# Reading the interface between a minibinder and a Rhodococcus DUF732 protein

The surface in question belongs to a DUF732 domain-containing protein from Rhodococcus, and the sequence used may be just one domain of it. It is a largely helical face where glycines and alanines lie among bigger hydrophobic side chains, with charged residues at the rim and the C-terminal tail along one side. A 68-residue, three-helix minibinder covers it, mainly with its first helix.

Target sequence: MVRTTTTKASSIDSSGAPLFIAALNRLDFPNEYGNDYLYLQAIYVCASLDEGKTFVATGAGLLESNPEWTPEQAGQLAGIAIGAFCDQHEGKIPGR

Starting binder: MSEKTKKKLLKIFMIGIEFWTKFKLVEEAGVSNSPEEIEKFLNDPETQKKYEKEMEERKKEIIKILDE

Structure prediction before any mutation:
């Protein structure tokens, strides 16, 4: 299914998945629904940025889907997802 | 963990702390979702001072996390 399709059309690089989880574990990030749920959030982050949404809109979308998260937590996941899966988008963080 | 893995994690955390510090500041200030207003807010000298202070604290935390 996924690897052949994702290498051409997607900004997600699955080789980053262990690093993404390791970083979130080091932060003791909430994991109420398991790692697959966190991966889905990372996919959302990269897809949102691929669509041209801003860093704020991307983070706000995480808060809408996860109302129990703080802005800091939403930002933690989004930034780590960019670094782990779609670092071509790091330039979309403003004020650089 | 391996030295190669530590280096990759450090890069990921550095992108992460930038995103979450800026996102937190924007959300706390209630700045609109306008890219122009977000850029103005983040480039404001007072905001930059707060950002730099928080980044120094977060960098120290990341170093501790990677060494533990």
């Amino acid at each position: 299914m996924v690897r052949t399709t994702t290498t051409k059309a997607s900004s997600i690089d699955s080789s980053g998945a262990p690093l993404f989880i390791a970083a979130l574990n080091r932060l003791d990030f909430p994991n109420e629904y398991g790692n697959d749920y966190l991966y889905l959030q990372a996919i959302y982050v990269c897809a949102s940025l691929d669509e041209g949404k801003t860093f704020v809109a991307t983070g706000a979308g995480l808060l809408e889907s996860n109302p129990e998260w703080t802005p800091e937590q939403a930002g933690q996941l989004a930034g780590i997802a960019i670094g782990a899966f779609c670092d071509q988008h790091e330039g979309k963080i403003p004020g650089r | 963990m391996s030295e190669k893995t530590k280096k990759k994690l450090l890069k990921i955390f550095m992108i992460g702390i930038e995103f979450w510090t800026k996102f937190k500041l924007v959300e706390e200030a209630g700045v609109s979702n306008s890219p122009e207003e977000i850029e103005k807010f983040l480039n404001d000298p007072e905001t930059q001072k707060k950002y730099e202070k928080e980044m120094e604290e977060r960098k120290k935390e990341i170093i501790k996390i990677l060494d533990e």

All structures and outcomes here are computed, so a design scores above or below another according to its predicted interface, with nothing measured at the bench. Every swap is in the binder, and each design is compared with the parent sequence, the best found up to that point.

## 1. W20->Q

W20->Q scores below the parent sequence. The tryptophan in helix 1 lies against target E72, G75 and Q76, whereas glutamine only grazes target L27, E72 and Q76. The binder shifts, and its F13 and I15 lose hydrophobic contacts. In this sequence, the smaller side chain seems unable to hold the helix in place.

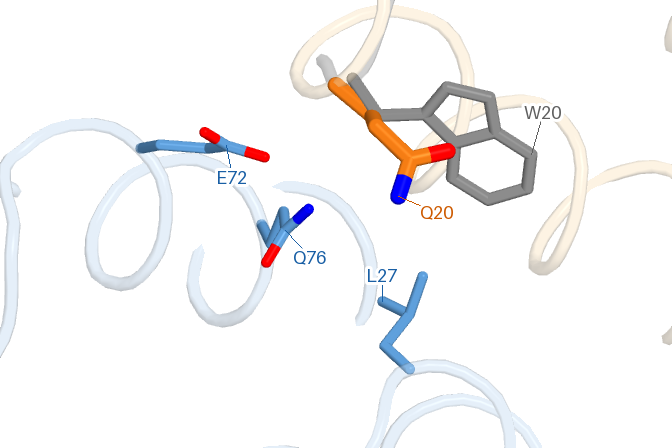
W20->Q near target L27, E72 and Q76, with the old binder laid onto the new pose, the old side chain gray, the new one orange and target residues blue. In every panel, a dashed line is a polar contact in that particular model; some don't hold up in repeat predictions, and the text doesn't count them.

## 2. K24->Q

K24->Q scores about level with the parent sequence. The lysine in helix 1 rests against target E72, and glutamine finds no lasting partner. Despite the opposite charges, the original contact is not a salt bridge and appears to contribute little.

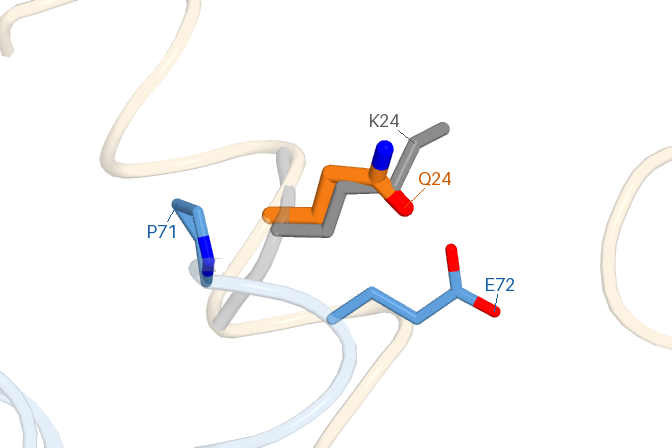
K24->Q beside target P71 and E72.

## 3. F19->I

With F19->I, the design scores far below the parent sequence. The phenylalanine sits in the middle of the binding helix, against target F55, G75, A78, G79, I82 and I93. The variant cannot be placed reliably on the target. Glycines leave room for a flat ring to approach the backbone, and a shorter, branched isoleucine probably cannot fill that space.

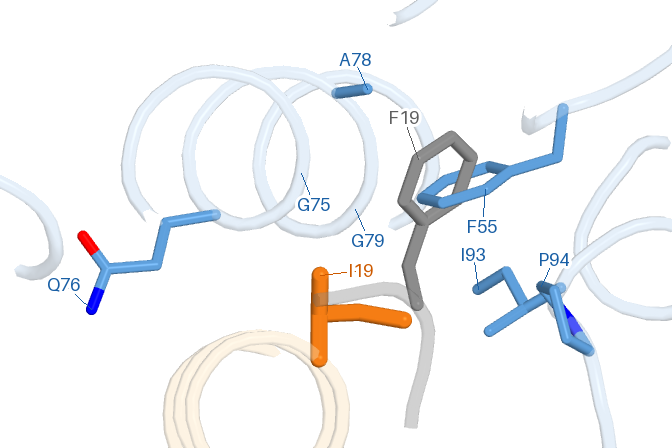
F19->I with target F55, G75, A78, G79 and I93.

## 4. I65->M

I65->M scores below the parent sequence. Both side chains, near the end of helix 3, lean on target R26, and both residues keep a backbone hydrogen bond to it. Elsewhere, binder K22 loses its bond to target G95 and binder P35 leaves target T54. Nothing local explains the drop.

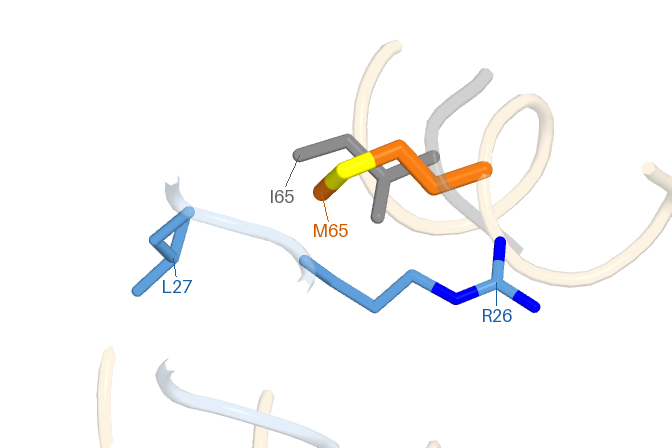
I65->M beside target R26 and L27.

## 5. F19->A/W20->Q

The pair F19->A/W20->Q scores below the parent sequence. Alanine retains target F55 and G75 but no longer reaches A78, G79, I82 or I93. Glutamine gives up target G75, stays against E72 and Q76, and hydrogen-bonds to the latter. Removing both rings plausibly leaves the interface underfilled, although W20->Q is already costly alone.

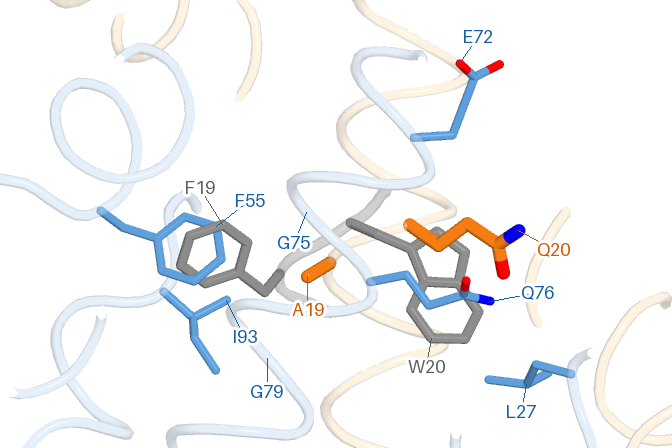
F19->A/W20->Q with target F55, E72, G75, Q76 and I93.

## 6. I15->F/L66->M

This design, I15->F/L66->M, scores below the parent sequence. Binder I15 touches target I82, G83 and E90, while phenylalanine trades I82 for R96, and the salt bridge from binder K11 to target D87 disappears. In helix 3, methionine loses the leucine's faint contact with target R26. A ring may be too bulky at position 15, but the two swaps are not separated.

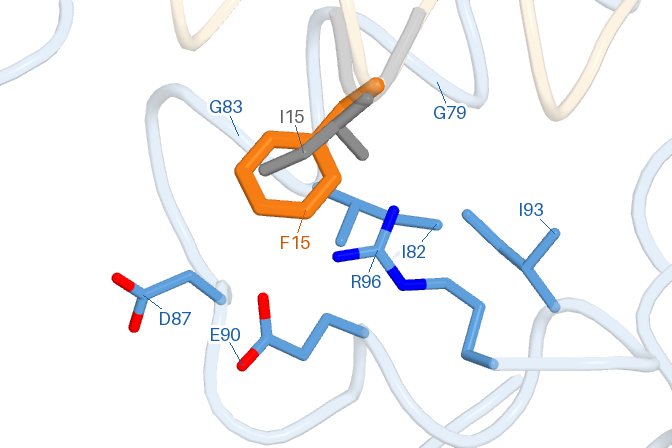
I15->F among target I82, G83, D87, E90 and R96.

## 7. M1->D/I12->M

M1->D/I12->M scores above the parent sequence and replaces it, with both swaps carried forward. The N-terminal methionine only brushes target R26, and aspartate makes no stable contact. At position 12, methionine meets the same target residues as isoleucine: L19, I80, G83 and A84. Binder K11 also gains a salt bridge to target E90. A flexible, unbranched chain may settle better into this shallow patch, though this design alone cannot assign the credit.

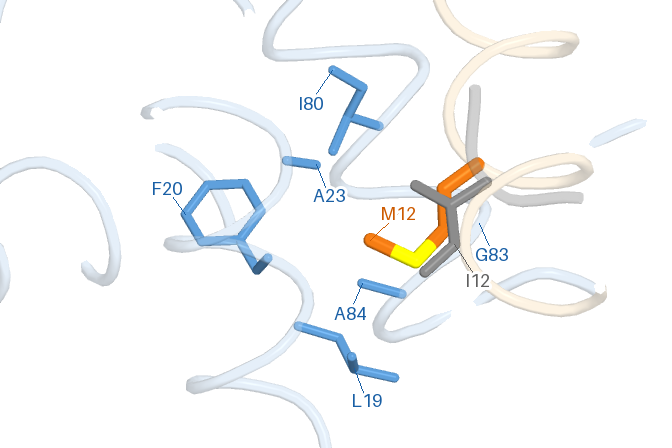
I12->M against target L19, I80, G83 and A84.

## 8. F19->A

On its own, F19->A scores far below the new parent sequence. Alanine keeps target F55 and I93 but loses G59, G75, A78, G79 and I82, and binder F13 and I15 also shed hydrophobic contacts. Taken with the isoleucine result, this suggests that the site needs the size and shape of the ring.

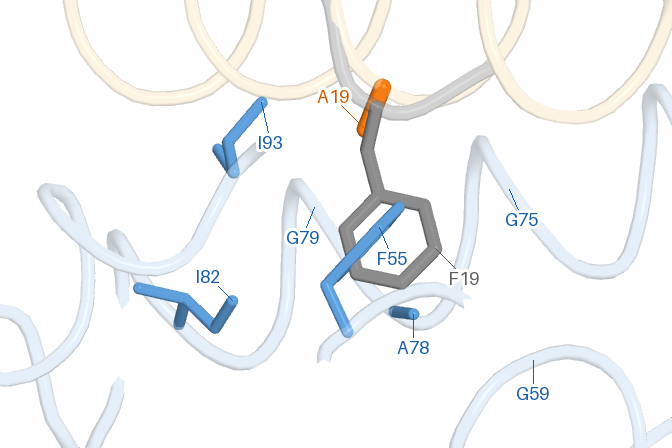
F19->A with target F55, G59, G75, A78, G79, I82 and I93.

## 9. L66->Y

L66->Y scores much the same as the parent sequence, which is kept. Leucine and tyrosine both merely skim target R26. This end of helix 3 appears peripheral enough to take a larger side chain without consequence.

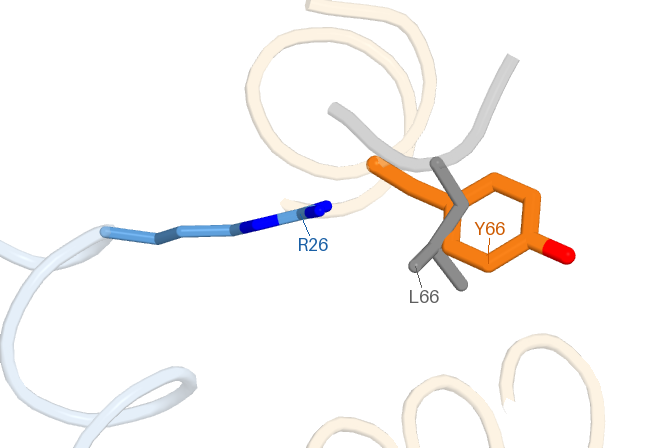
L66->Y near target R26.

## 10. K8->Y/F23->V

Together, K8->Y/F23->V score far below the parent sequence. Binder K8 lies on target L19, and binder F23 covers target V56, G59, L63 and P71. The variant has no trustworthy bound arrangement from which to read new contacts. Valine is probably too short to span the F23 patch, but the tyrosine may also be responsible.

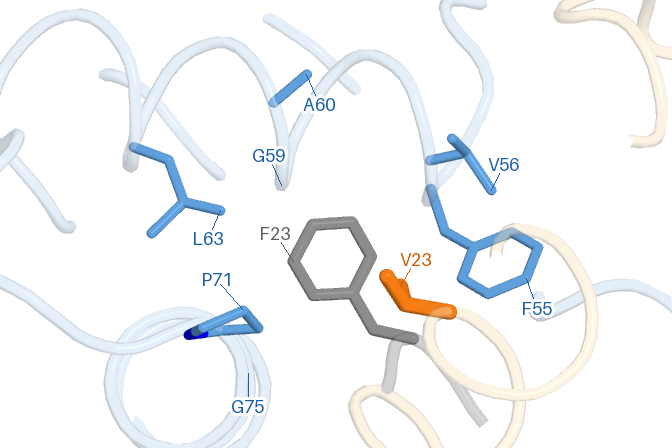
F23->V with target V56, G59, L63 and P71.

## 11. I15->N/I65->F

I15->N/I65->F scores below the parent sequence. Binder I15 lies against target G79, I82 and E90, whereas asparagine loses I82, reaches I93 and hydrogen-bonds to E90. At position 65, side-chain packing moves from target R26 to L27. The new hydrogen bond may be poor compensation for hydrophobic contact, although either swap could cause the drop.

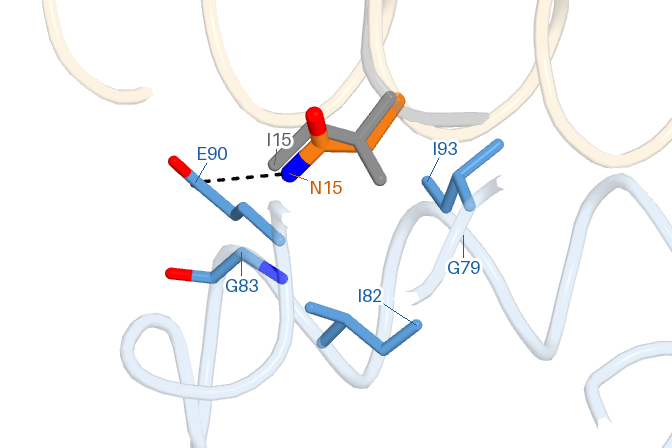
I15->N among target G79, I82, E90 and I93.

## 12. K22->R

The conservative swap K22->R scores below the parent sequence. Like lysine, arginine lies against target F55 and I93 and hydrogen-bonds to the backbone of P94 and G95 in the tail. However, binder E18 loses target I93 and binder F19 loses G59. The broader guanidinium group may disturb its neighbours, but the contacts offer no firm explanation.

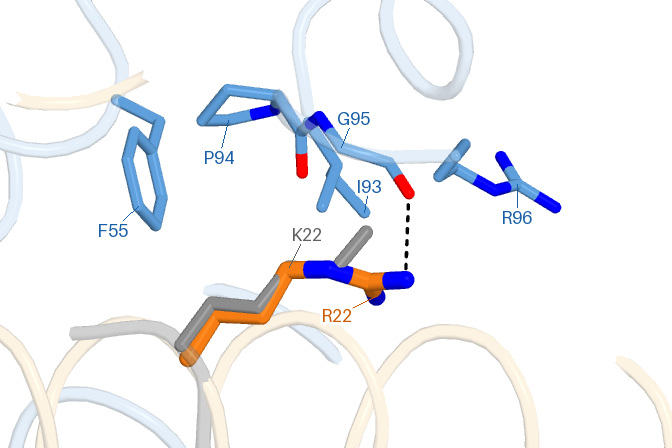
K22->R beside target F55, I93, P94, G95 and R96.

## 13. F13->Y/V26->I

With F13->Y/V26->I, the design scores on a par with the parent sequence, and neither swap is kept. Tyrosine preserves the ring's contacts with target A23, L27 and I80, loses R26, and adds a hydrogen bond to the A23 backbone. Isoleucine extends the valine's contact with target V56 to F55. These helix 1 positions seem to accept slightly larger side chains without net benefit.

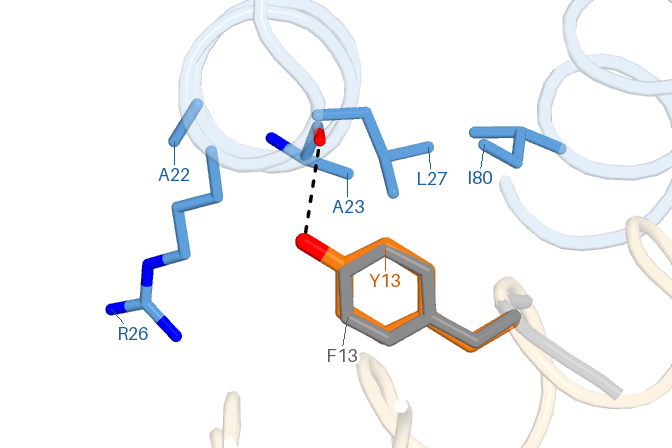
F13->Y with target A23, R26, L27 and I80.

## 14. K11->R/N43->Q

K11->R/N43->Q also scores about level, leaving the parent sequence unchanged. Arginine maintains the lysine's salt bridges to target D87 and E90, so either positive side chain appears to suit this acidic rim. In helix 2, asparagine only grazes target G95, and glutamine is similarly distant from G95 and R96.

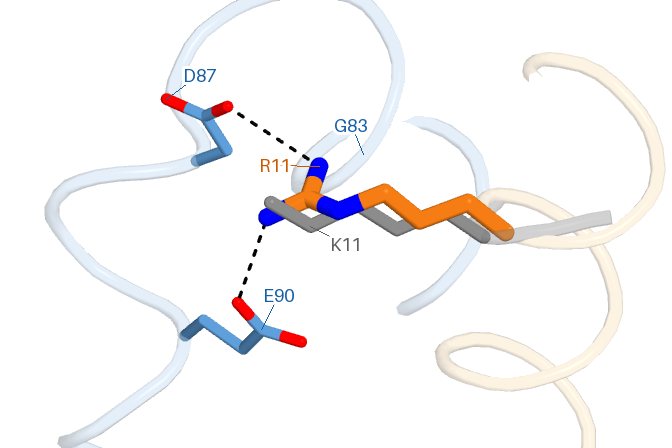
K11->R near target G83, D87 and E90.

## 15. K22->E

The charge reversal K22->E scores below the parent sequence. Lysine sits close to the like charge of target R96, so glutamate might look a better match. It touches target F55 and P94, but loses I93 and the hydrogen bonds to the P94 and G95 backbone. A carboxylate cannot donate to backbone carbonyls, which may explain the cost. Since arginine keeps those bonds and still falls short, lysine's shape probably matters too.

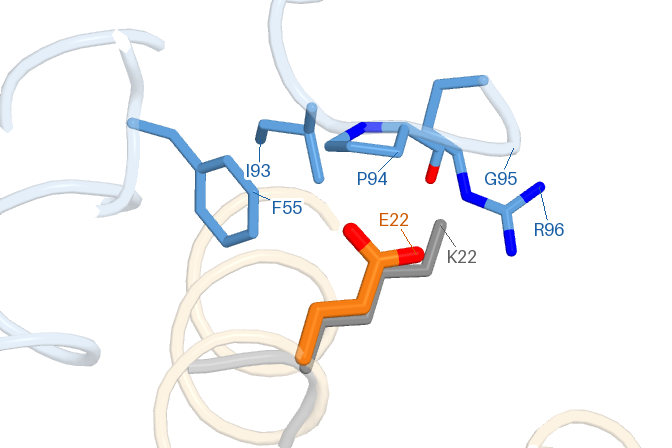
K22->E beside target F55, I93, P94, G95 and R96.

## 16. K11->R/F23->R

K11->R/F23->R scores far below the parent sequence. The model yields no dependable placement, so the new contacts are unknown. Because K11->R is tolerated in design 14, suspicion falls on position 23, where a charged side chain replaces the ring covering target V56, G59, L63 and P71. That nonpolar patch offers little to satisfy a charge.

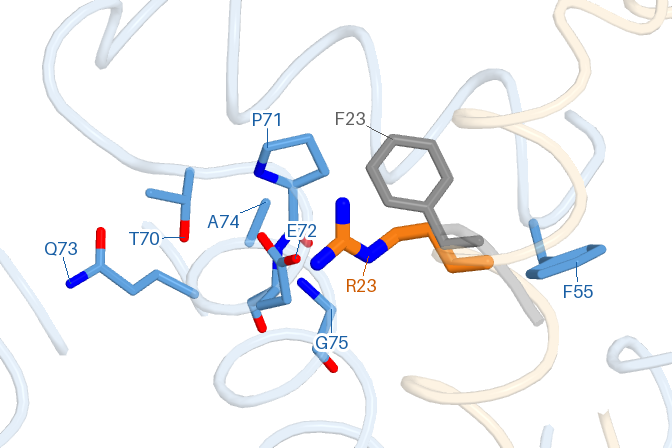
F23->R laid onto the earlier design's pose, with target F55, P71, E72 and G75.

## 17. W20->Q

Here W20->Q scores far above the parent sequence and is carried forward. Glutamine keeps the tryptophan's contacts with target E72, G75 and Q76 and adds a hydrogen bond to the E72 backbone. Binder E27, I38 and E39 also gain contacts with target P71, P94 and G95, respectively.

The same swap lowers the result in design 1, and the only sequence difference is M1->D/I12->M. Perhaps binder M12 seats the helix so that glutamine can reach its backbone partner.

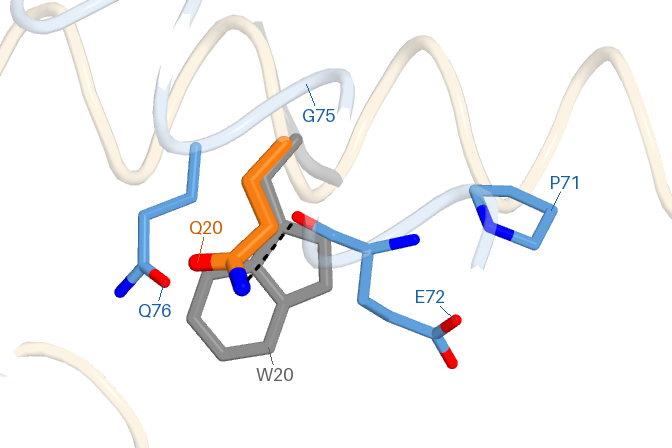
W20->Q with target P71, E72, G75 and Q76.

## 18. M12->I

The reversion M12->I scores far below the parent sequence. Isoleucine still touches target L19, I80, G83 and A84, and adds A23, but the binder moves. Its F13 loses target A23, and its I15 loses I82 and E90. This swap isolates position 12 and shows that methionine matters when binder Q20 is present, probably because a branched side chain seats the helix differently.

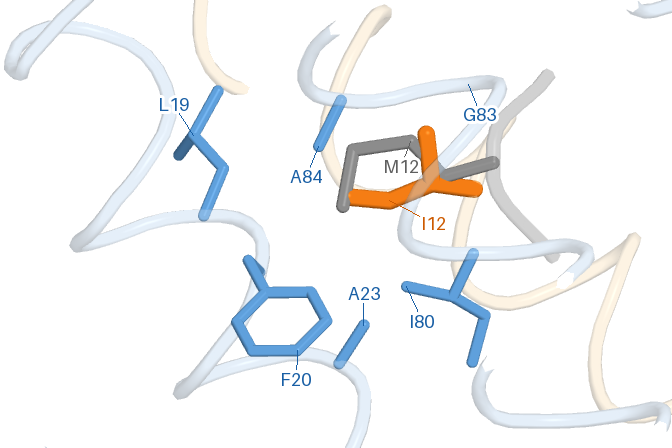
M12->I against target L19, A23, I80, G83 and A84.

## What this target wants from a binder

The best design is design 17, which carries M1->D/I12->M/W20->Q. It scores far above the starting binder, and its interface is predicted with confidence.

Final binder: DSEKTKKKLLKMFMIGIEFQTKFKLVEEAGVSNSPEEIEKFLNDPETQKKYEKEMEERKKEIIKILDE

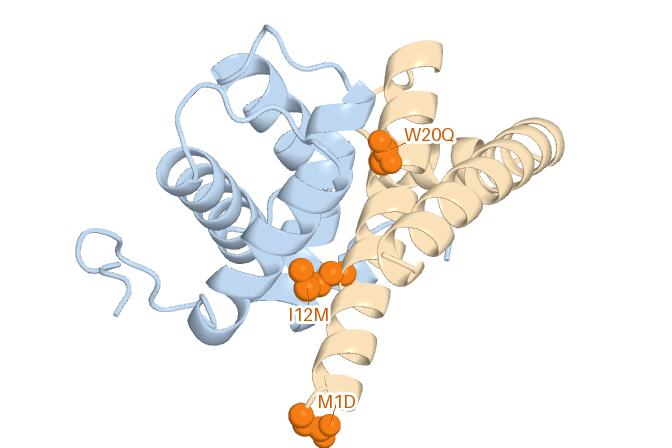
The whole final complex, with the target pale blue, the binder pale orange and side chains that differ from the start as orange spheres.

The predictions favor an interface carried by helix 1. Binder F19 supplies a ring for the hollow around target F55, G75, G79 and I82, and binder F23 appears to need one over target V56, L63 and P71. Methionine is preferred at position 12, against target L19 and I80. In that setting, position 20 favors a glutamine that can hydrogen-bond to the target E72 backbone.

Around this core, the predictions favor lysine at binder position 22 for the target's tail, and accept lysine or arginine at position 11 opposite target D87 and E90. Isoleucine remains the safest choice at binder positions 15 and 65, though much of that evidence comes from paired swaps. Positions 24 and 66 tolerate the changes tried.

The changes to avoid, on these predictions, are shrinking either central ring, putting a charge at position 23, replacing K22 with arginine or glutamate, and combining Q20 with I12. A swap that lowers the result in one parent sequence can be worth trying again in another.